Scientist: The target is a DUF6894 domain-containing protein from the Rhizobium/Agrobacterium group: MPHFYFHLATNGVVERDAEGIAFDTLEAAKLDAESSLFEMASEALARGKKPDVRSIDITDSAGTILAKVVLDQAG

The starting antibody Fv, numbered sequentially along each chain (HC and LC), is: VH: EVQLVESGGGLVKPGGSLRLSCAASGFTFGIREMNWVRQAPGKGLEWVGRIDSKSYGSPTDYAAPVKGRFTISRDDSKNTLYLQMNSLKSEDTAVYYCTTPMYDMFRKEYESYWGQGTLVTVSS VL: QSVLTQPPSVSGAPGQRVTISCTGSSSNIGGGFNVYWYQQLPGTAPKLIIYGDKPGSSGVPDRFSASKSGPSASLAITGLQAEDEADYYCQSTDLSLGNGEVFGTGTKVTVL

Co-folded model of the target and the binder:
Amino acid sequence: MPHFYFHLATNGVVERDAEGIAFDTLEAAKLDAESSLFEMASEALARGKKPDVRSIDITDSAGTILAKVVLDQAG
Amino acid sequence: EVQLVESGGGLVKPGGSLRLSCAASGFTFGIREMNWVRQAPGKGLEWVGRIDSKSYGSPTDYAAPVKGRFTISRDDSKNTLYLQMNSLKSEDTAVYYCTTPMYDMFRKEYESYWGQGTLVTVSS
Amino acid sequence: QSVLTQPPSVSGAPGQRVTISCTGSSSNIGGGFNVYWYQQLPGTAPKLIIYGDKPGSSGVPDRFSASKSGPSASLAITGLQAEDEADYYCQSTDLSLGNGEVFGTGTKVTVL
Repeated sequence: MPHFYFHLATNGVVERDAEGIAFDTLEAAKLDAESSLFEMASEALARGKKPDVRSIDITDSAGTILAKVVLDQAG
Repeated sequence: EVQLVESGGGLVKPGGSLRLSCAASGFTFGIREMNWVRQAPGKGLEWVGRIDSKSYGSPTDYAAPVKGRFTISRDDSKNTLYLQMNSLKSEDTAVYYCTTPMYDMFRKEYESYWGQGTLVTVSS
Repeated sequence: QSVLTQPPSVSGAPGQRVTISCTGSSSNIGGGFNVYWYQQLPGTAPKLIIYGDKPGSSGVPDRFSASKSGPSASLAITGLQAEDEADYYCQSTDLSLGNGEVFGTGTKVTVL
């Protein structure tokens, strides 16, 4: 199974993923990234905060961007 | 691995000051809300205060018993959280923990990371 | 001045079920905020065992579960084991404190 790397972007800061995680397909990785963004945003809202997470860049081990998953278009 | 290590605790007289540090590693410190929580010997947990991430403007919030006496700050370039404690009172005697809540997107689990704590004793 | 009220202690024999209540107000749990549940073993830092009504996290056994209704929350431990003997705390955000946090008063669980 290929490894995908999830780099989390917030307002002005990116948290890079050095470990990666295996998925059968890029589409499976994209769905997992969407779920993660939703959970992080929901947690912020549950604590009375506006979410600051924006997107996850999904890359291969070389850092090539394979997809970008975005939380919310409505700014 | 996520690590939080508090330091700077010790014995101080009433009215004195002390500065605690919390060294963070294993995660991106600058995007995290950081909290101080204390526990007096044999007592329960008491929230002391919080400083949020720089993306929110690093706002601080304090519990009423410490407001005006304690100041929370952060240095994102050093991955370090601070608690400046002034005008210390005997009721401030406690183990002080730094802690951060976060969602672990690899394990798909909510976590709350805590340091080991540092003891502050306010006594004559 | 906000506080979440818990019973000071509960006890049960091995294999039994115990519950720990956490009573808040409309400014915290009753306002829809999720409840954190912590286990603190003697001499250690607290550990998050449940957030909201979700299954246990960080390898927490399925015998731990939580629920909330209105301003109150409850932690249940089924199949009680000696290793569950610890102090337990709830936590919630509280709007009356400018979105500060409040902990419960704490409950000692004793395994008989």

Colleague: Every structure here, and every gain, loss or lack of change in binding, is a computational estimate rather than a measurement.

Scientist: HC E33, in CDR-H1, forms salt bridges with target R47 and K49. What does E33S do?

Colleague: Predicted binding is greatly reduced, and the complex cannot be placed reliably. Serine is short and neutral, so it probably leaves those positive side chains without their partner.

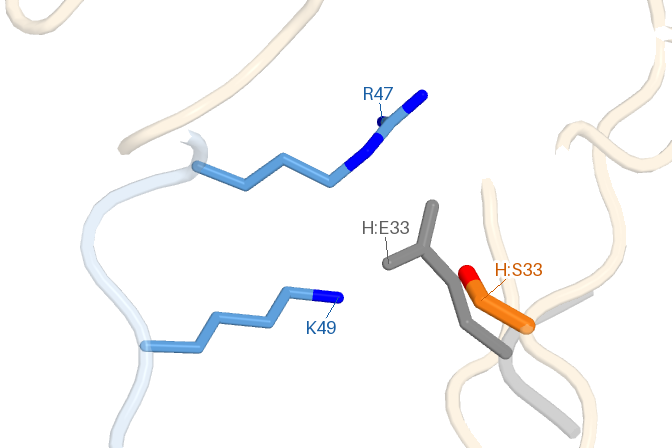
HC E33S near target R47 and K49, with the old side chain gray, the new one orange and target residues blue. Only one of the repeated predictions is pictured each time, with dashes for its possible hydrogen bonds; the text counts only contacts that most of the models share.

Scientist: HC T28, in the same loop, lies against target E15 and hydrogen-bonds to it, partly through the backbone. How about T28Y?

Colleague: That is predicted to weaken binding. No trustworthy pose emerges, but tyrosine may be unable to reproduce threonine's close polar fit.

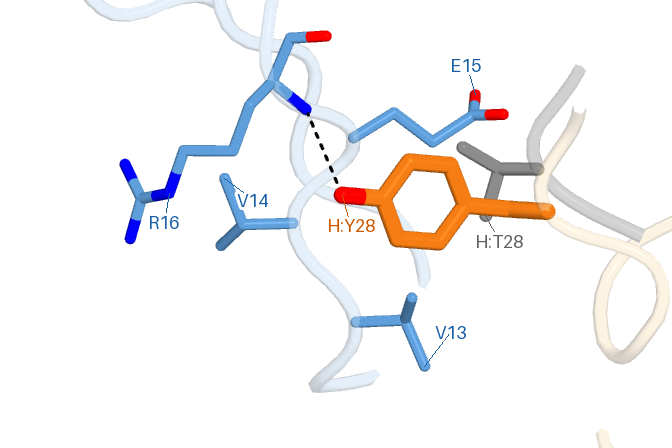
HC T28Y beside target V13, V14, E15 and R16.

Scientist: Nearby, HC I31 rests on target T10, V13 and E15. What happens with I31W?

Colleague: Predicted binding is sharply reduced, with no dependable arrangement to inspect. The rigid indole may be too bulky against these target strands.

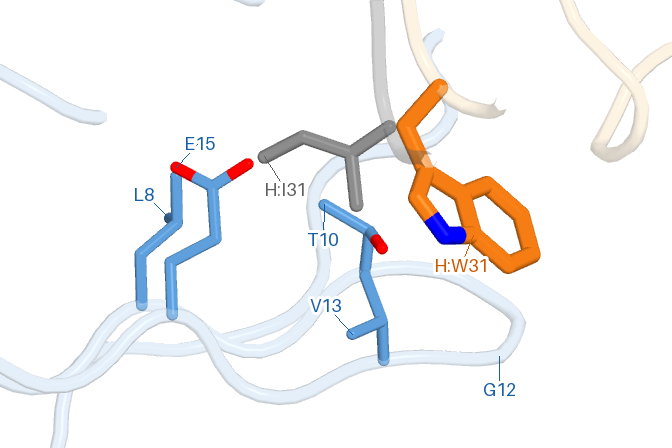
HC I31W with target L8, T10, V13 and E15.

Scientist: Back at HC E33, which pairs with target R47 and K49, what about E33Q?

Colleague: It is predicted to weaken binding severely, and the pose is uncertain. Glutamine keeps glutamate's size but is neutral, like serine, so the negative charge appears to be what matters.

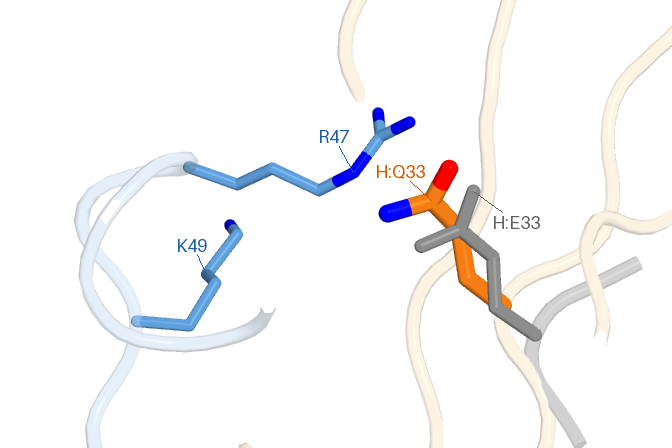
HC E33Q near target R47 and K49.

Scientist: HC R32 makes a salt bridge to target E15. And R32L?

Colleague: Predicted binding is reduced. The model settles on no clear pose, though losing a charged partner for E15 is a plausible cause.

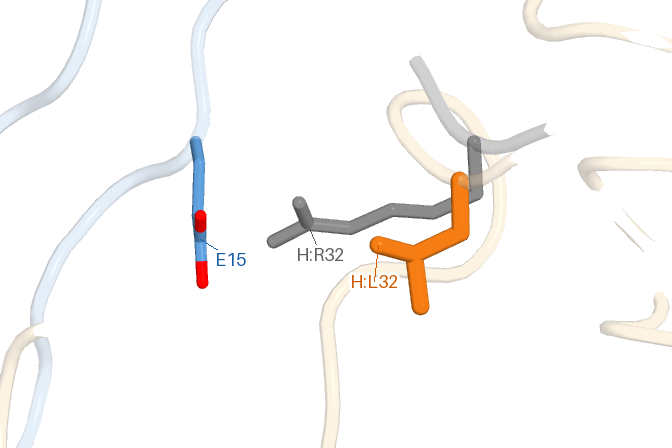
HC R32L beside target E15.

Scientist: HC P101, in CDR-H3, only grazes target R47. What does this round's P101L give?

Colleague: Predicted binding is improved, and this becomes the working design. The leucine has no persistent target contact. Elsewhere, HC M105 leaves target S36 for L8 and I56, and HC K108 packs against target D32, while HC I31 loses target T10 and HC F106 loses target D17. Removing proline's constraint may let the loop seat methionine among hydrophobic residues.

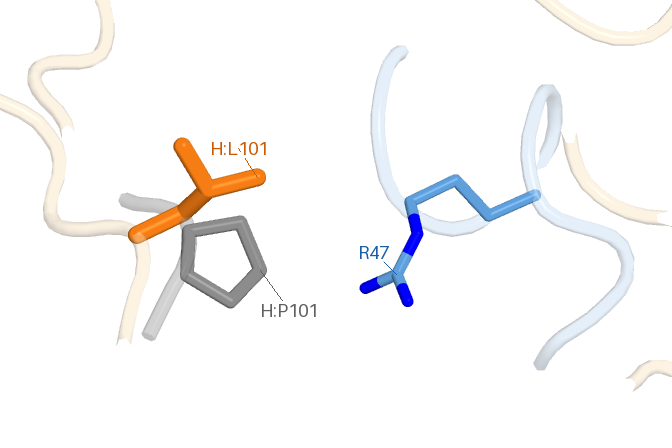
HC P101L near target R47.

Scientist: With L101 in place, consider HC S53I in CDR-H2. The serine just brushes target D52.

Colleague: The mutation is predicted to weaken binding. Isoleucine finds no lasting partner. Despite some new contacts elsewhere, HC D52 loses its salt bridge to target K49, and HC T28 loses a hydrogen bond to target E15. The branched side chain may disturb the loop's position.

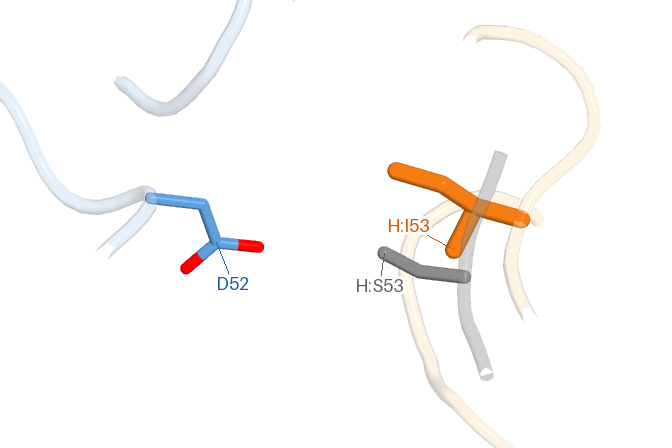
HC S53I near target D52.

Scientist: HC K108, in CDR-H3, packs on target D32, forms a salt bridge with it, and hydrogen-bonds to its backbone and to S35. What about K108R?

Colleague: Predicted binding is essentially unchanged, so the working design keeps lysine. Arginine retains the packing and salt bridge but not those hydrogen bonds, and other contacts come and go. Either positive residue seems to suit this acidic spot.

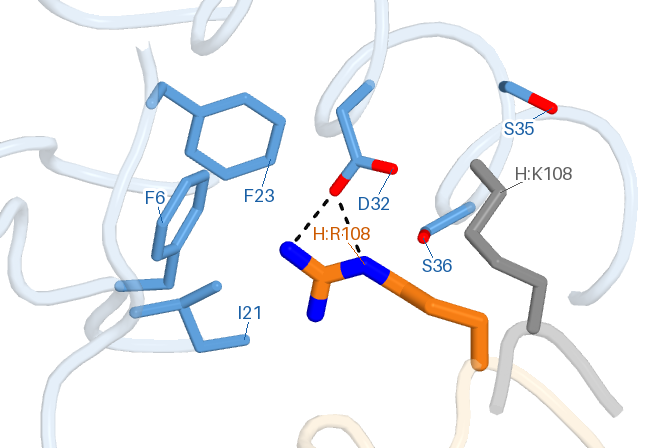
HC K108R with target D32, S35 and S36.

Scientist: HC I31 now touches target V13 and E15. How does I31K fare?

Colleague: Predicted binding is reduced. Lysine keeps that packing and adds a hydrogen bond to target T10 and a salt bridge to E15, but HC T28 loses its hold on E15 entirely. The new charge pair may come at the expense of a more valuable interaction.

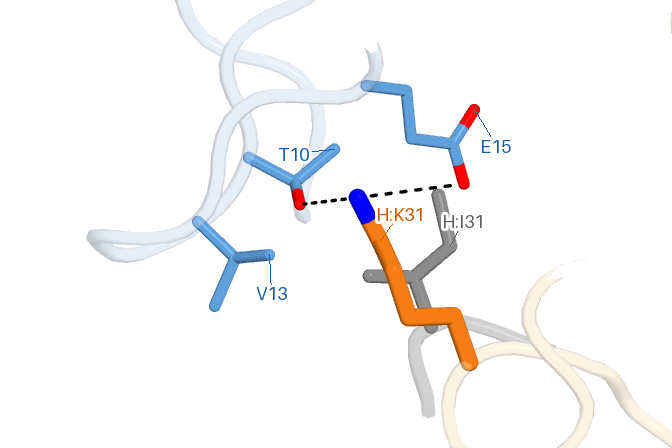
HC I31K with target T10, V13 and E15.

Scientist: HC M105, in CDR-H3, sits against target F6, L8 and I56. What follows from M105R?

Colleague: It is predicted to weaken binding. Arginine lies against target D17 and I21 instead, forming a salt bridge with D17. That apparently does not repay leaving the hydrophobic patch uncovered.

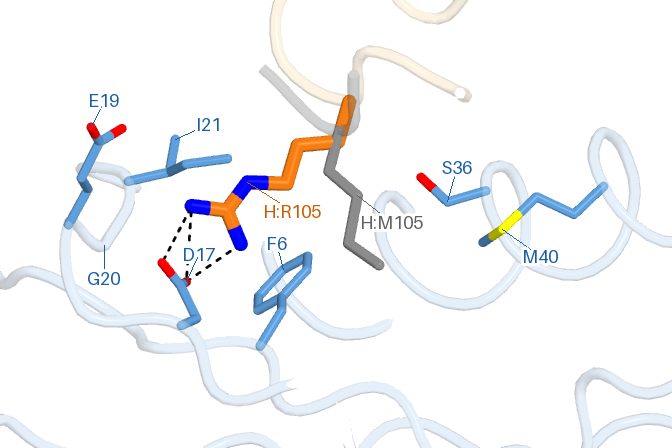
HC M105R with target F6, D17 and I21.

Scientist: HC Y56, in CDR-H2, packs along target K49, K50 and D52 and hydrogen-bonds to the backbone of K50 and D52. What about Y56L?

Colleague: Predicted binding is reduced. Leucine keeps no stable contact with the target, probably because it lacks both the ring's reach and the hydroxyl.

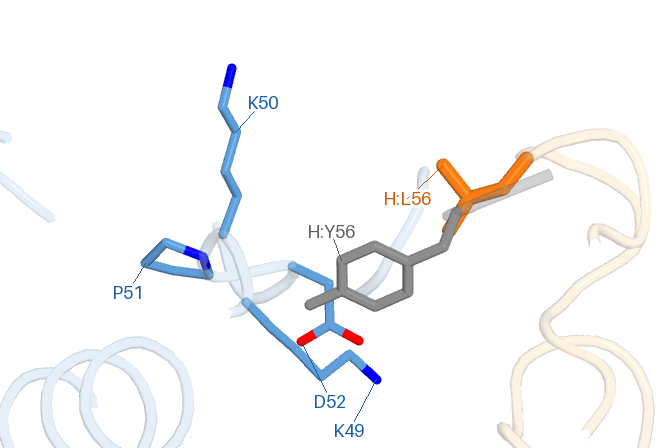
HC Y56L beside target K49, K50, P51 and D52.

Scientist: The next round is HC I31M, where isoleucine contacts target V13 and E15.

Colleague: That is predicted to strengthen binding, and it joins L101 in the working design. Methionine keeps those contacts and reaches target L8 and T10. HC S55 also packs on target N11 and D52, and LC N34 gains a backbone hydrogen bond with target A46. A flexible, uncharged chain seems to fill this space without tryptophan's bulk or lysine's disruption of HC T28.

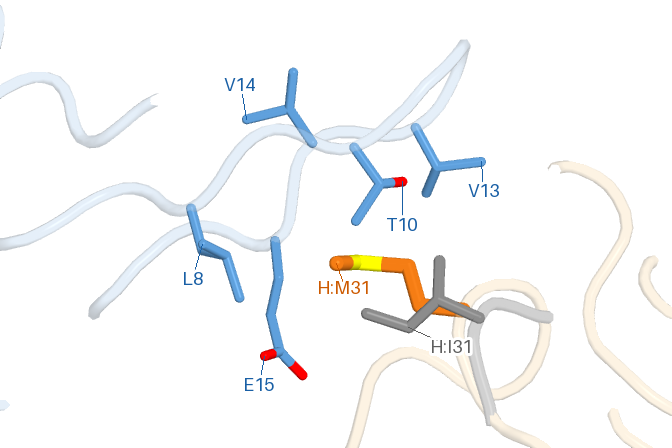
HC I31M with target L8, T10, V13 and E15.

Scientist: HC Y110, in CDR-H3, leans on the target helix at M40 and E43. What does Y110Q do?

Colleague: Predicted binding is reduced. Glutamine touches and hydrogen-bonds to E43 but gives up M40. HC M105 shifts from target L8 toward S36 and M40, and LC N34 loses its hydrogen bond to E43. The ring probably covers the helix better and helps position its neighbors.

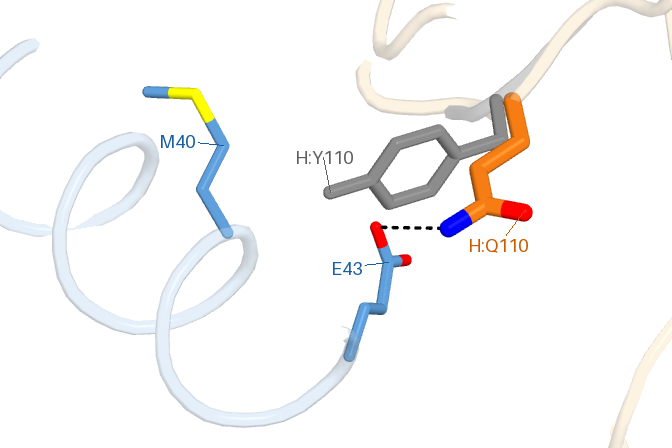
HC Y110Q beside target M40 and E43.

Scientist: HC T28 still packs against and hydrogen-bonds to target E15. And T28L?

Colleague: It is predicted to weaken binding substantially. Leucine touches E15 without the hydrogen bonds, and HC M31 loses target L8 and E15. Together with the tyrosine result, this suggests that a small polar residue anchors the loop.

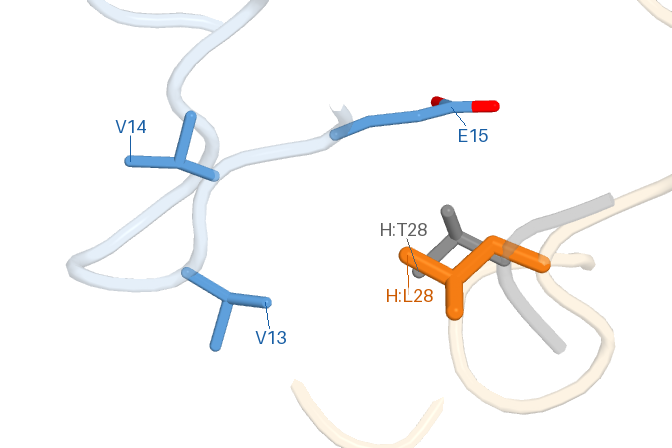
HC T28L beside target V13, V14 and E15.

Scientist: What about HC Y56R, replacing the tyrosine that holds the target loop at K49, K50 and D52?

Colleague: Predicted binding is greatly reduced, and the antibody adopts a different pose. There, arginine touches target M40 and forms a salt bridge with E43. Like leucine, it seems unable to replace tyrosine's grip, and the loop's lysines may also repel it.

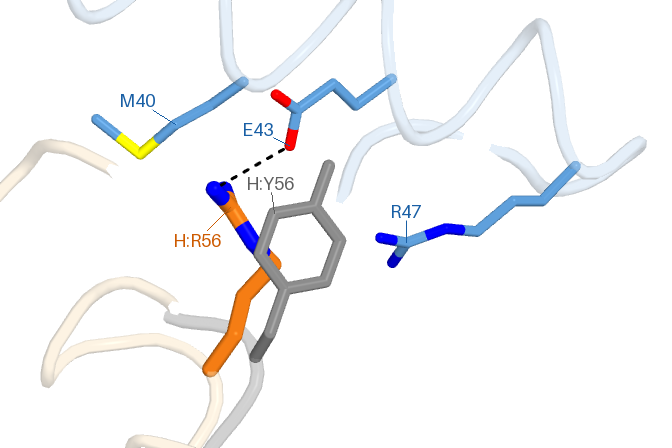
HC Y56R with target M40, E43 and R47, the old binder laid onto the new pose.

Scientist: Which design is best overall?

Colleague: The one carrying HC I31M+P101L. Its predicted binding is greatly improved over the start, with moderate confidence in the modelled interface: VH: EVQLVESGGGLVKPGGSLRLSCAASGFTFGMREMNWVRQAPGKGLEWVGRIDSKSYGSPTDYAAPVKGRFTISRDDSKNTLYLQMNSLKSEDTAVYYCTTLMYDMFRKEYESYWGQGTLVTVSS VL: QSVLTQPPSVSGAPGQRVTISCTGSSSNIGGGFNVYWYQQLPGTAPKLIIYGDKPGSSGVPDRFSASKSGPSASLAITGLQAEDEADYYCQSTDLSLGNGEVFGTGTKVTVL

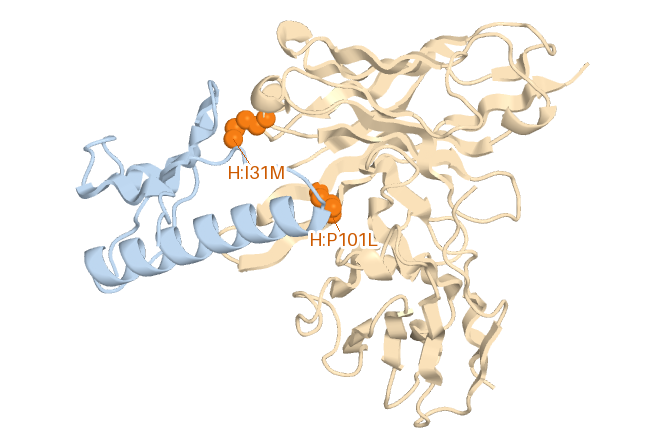
The final complex, with the target pale blue, the binder pale orange and side chains differing from the start as orange spheres.

Scientist: So what does this target want from a binder?

Colleague: The predictions favor a negative charge at HC 33 for target R47 and K49, threonine at HC 28 and arginine at HC 32 for target E15, and lysine or arginine at HC 108 for target D32. They favor methionine at HC 31 and HC 105 against the target's hydrophobic strand residues, and tyrosine at HC 56 and HC 110 along its loop and helix. Leucine at HC 101 seems to help indirectly.

They argue against larger residues at HC 28 and HC 53, tryptophan at HC 31, neutralizing HC 32 or HC 33, and trading existing packing or hydrogen bonds for a new salt bridge.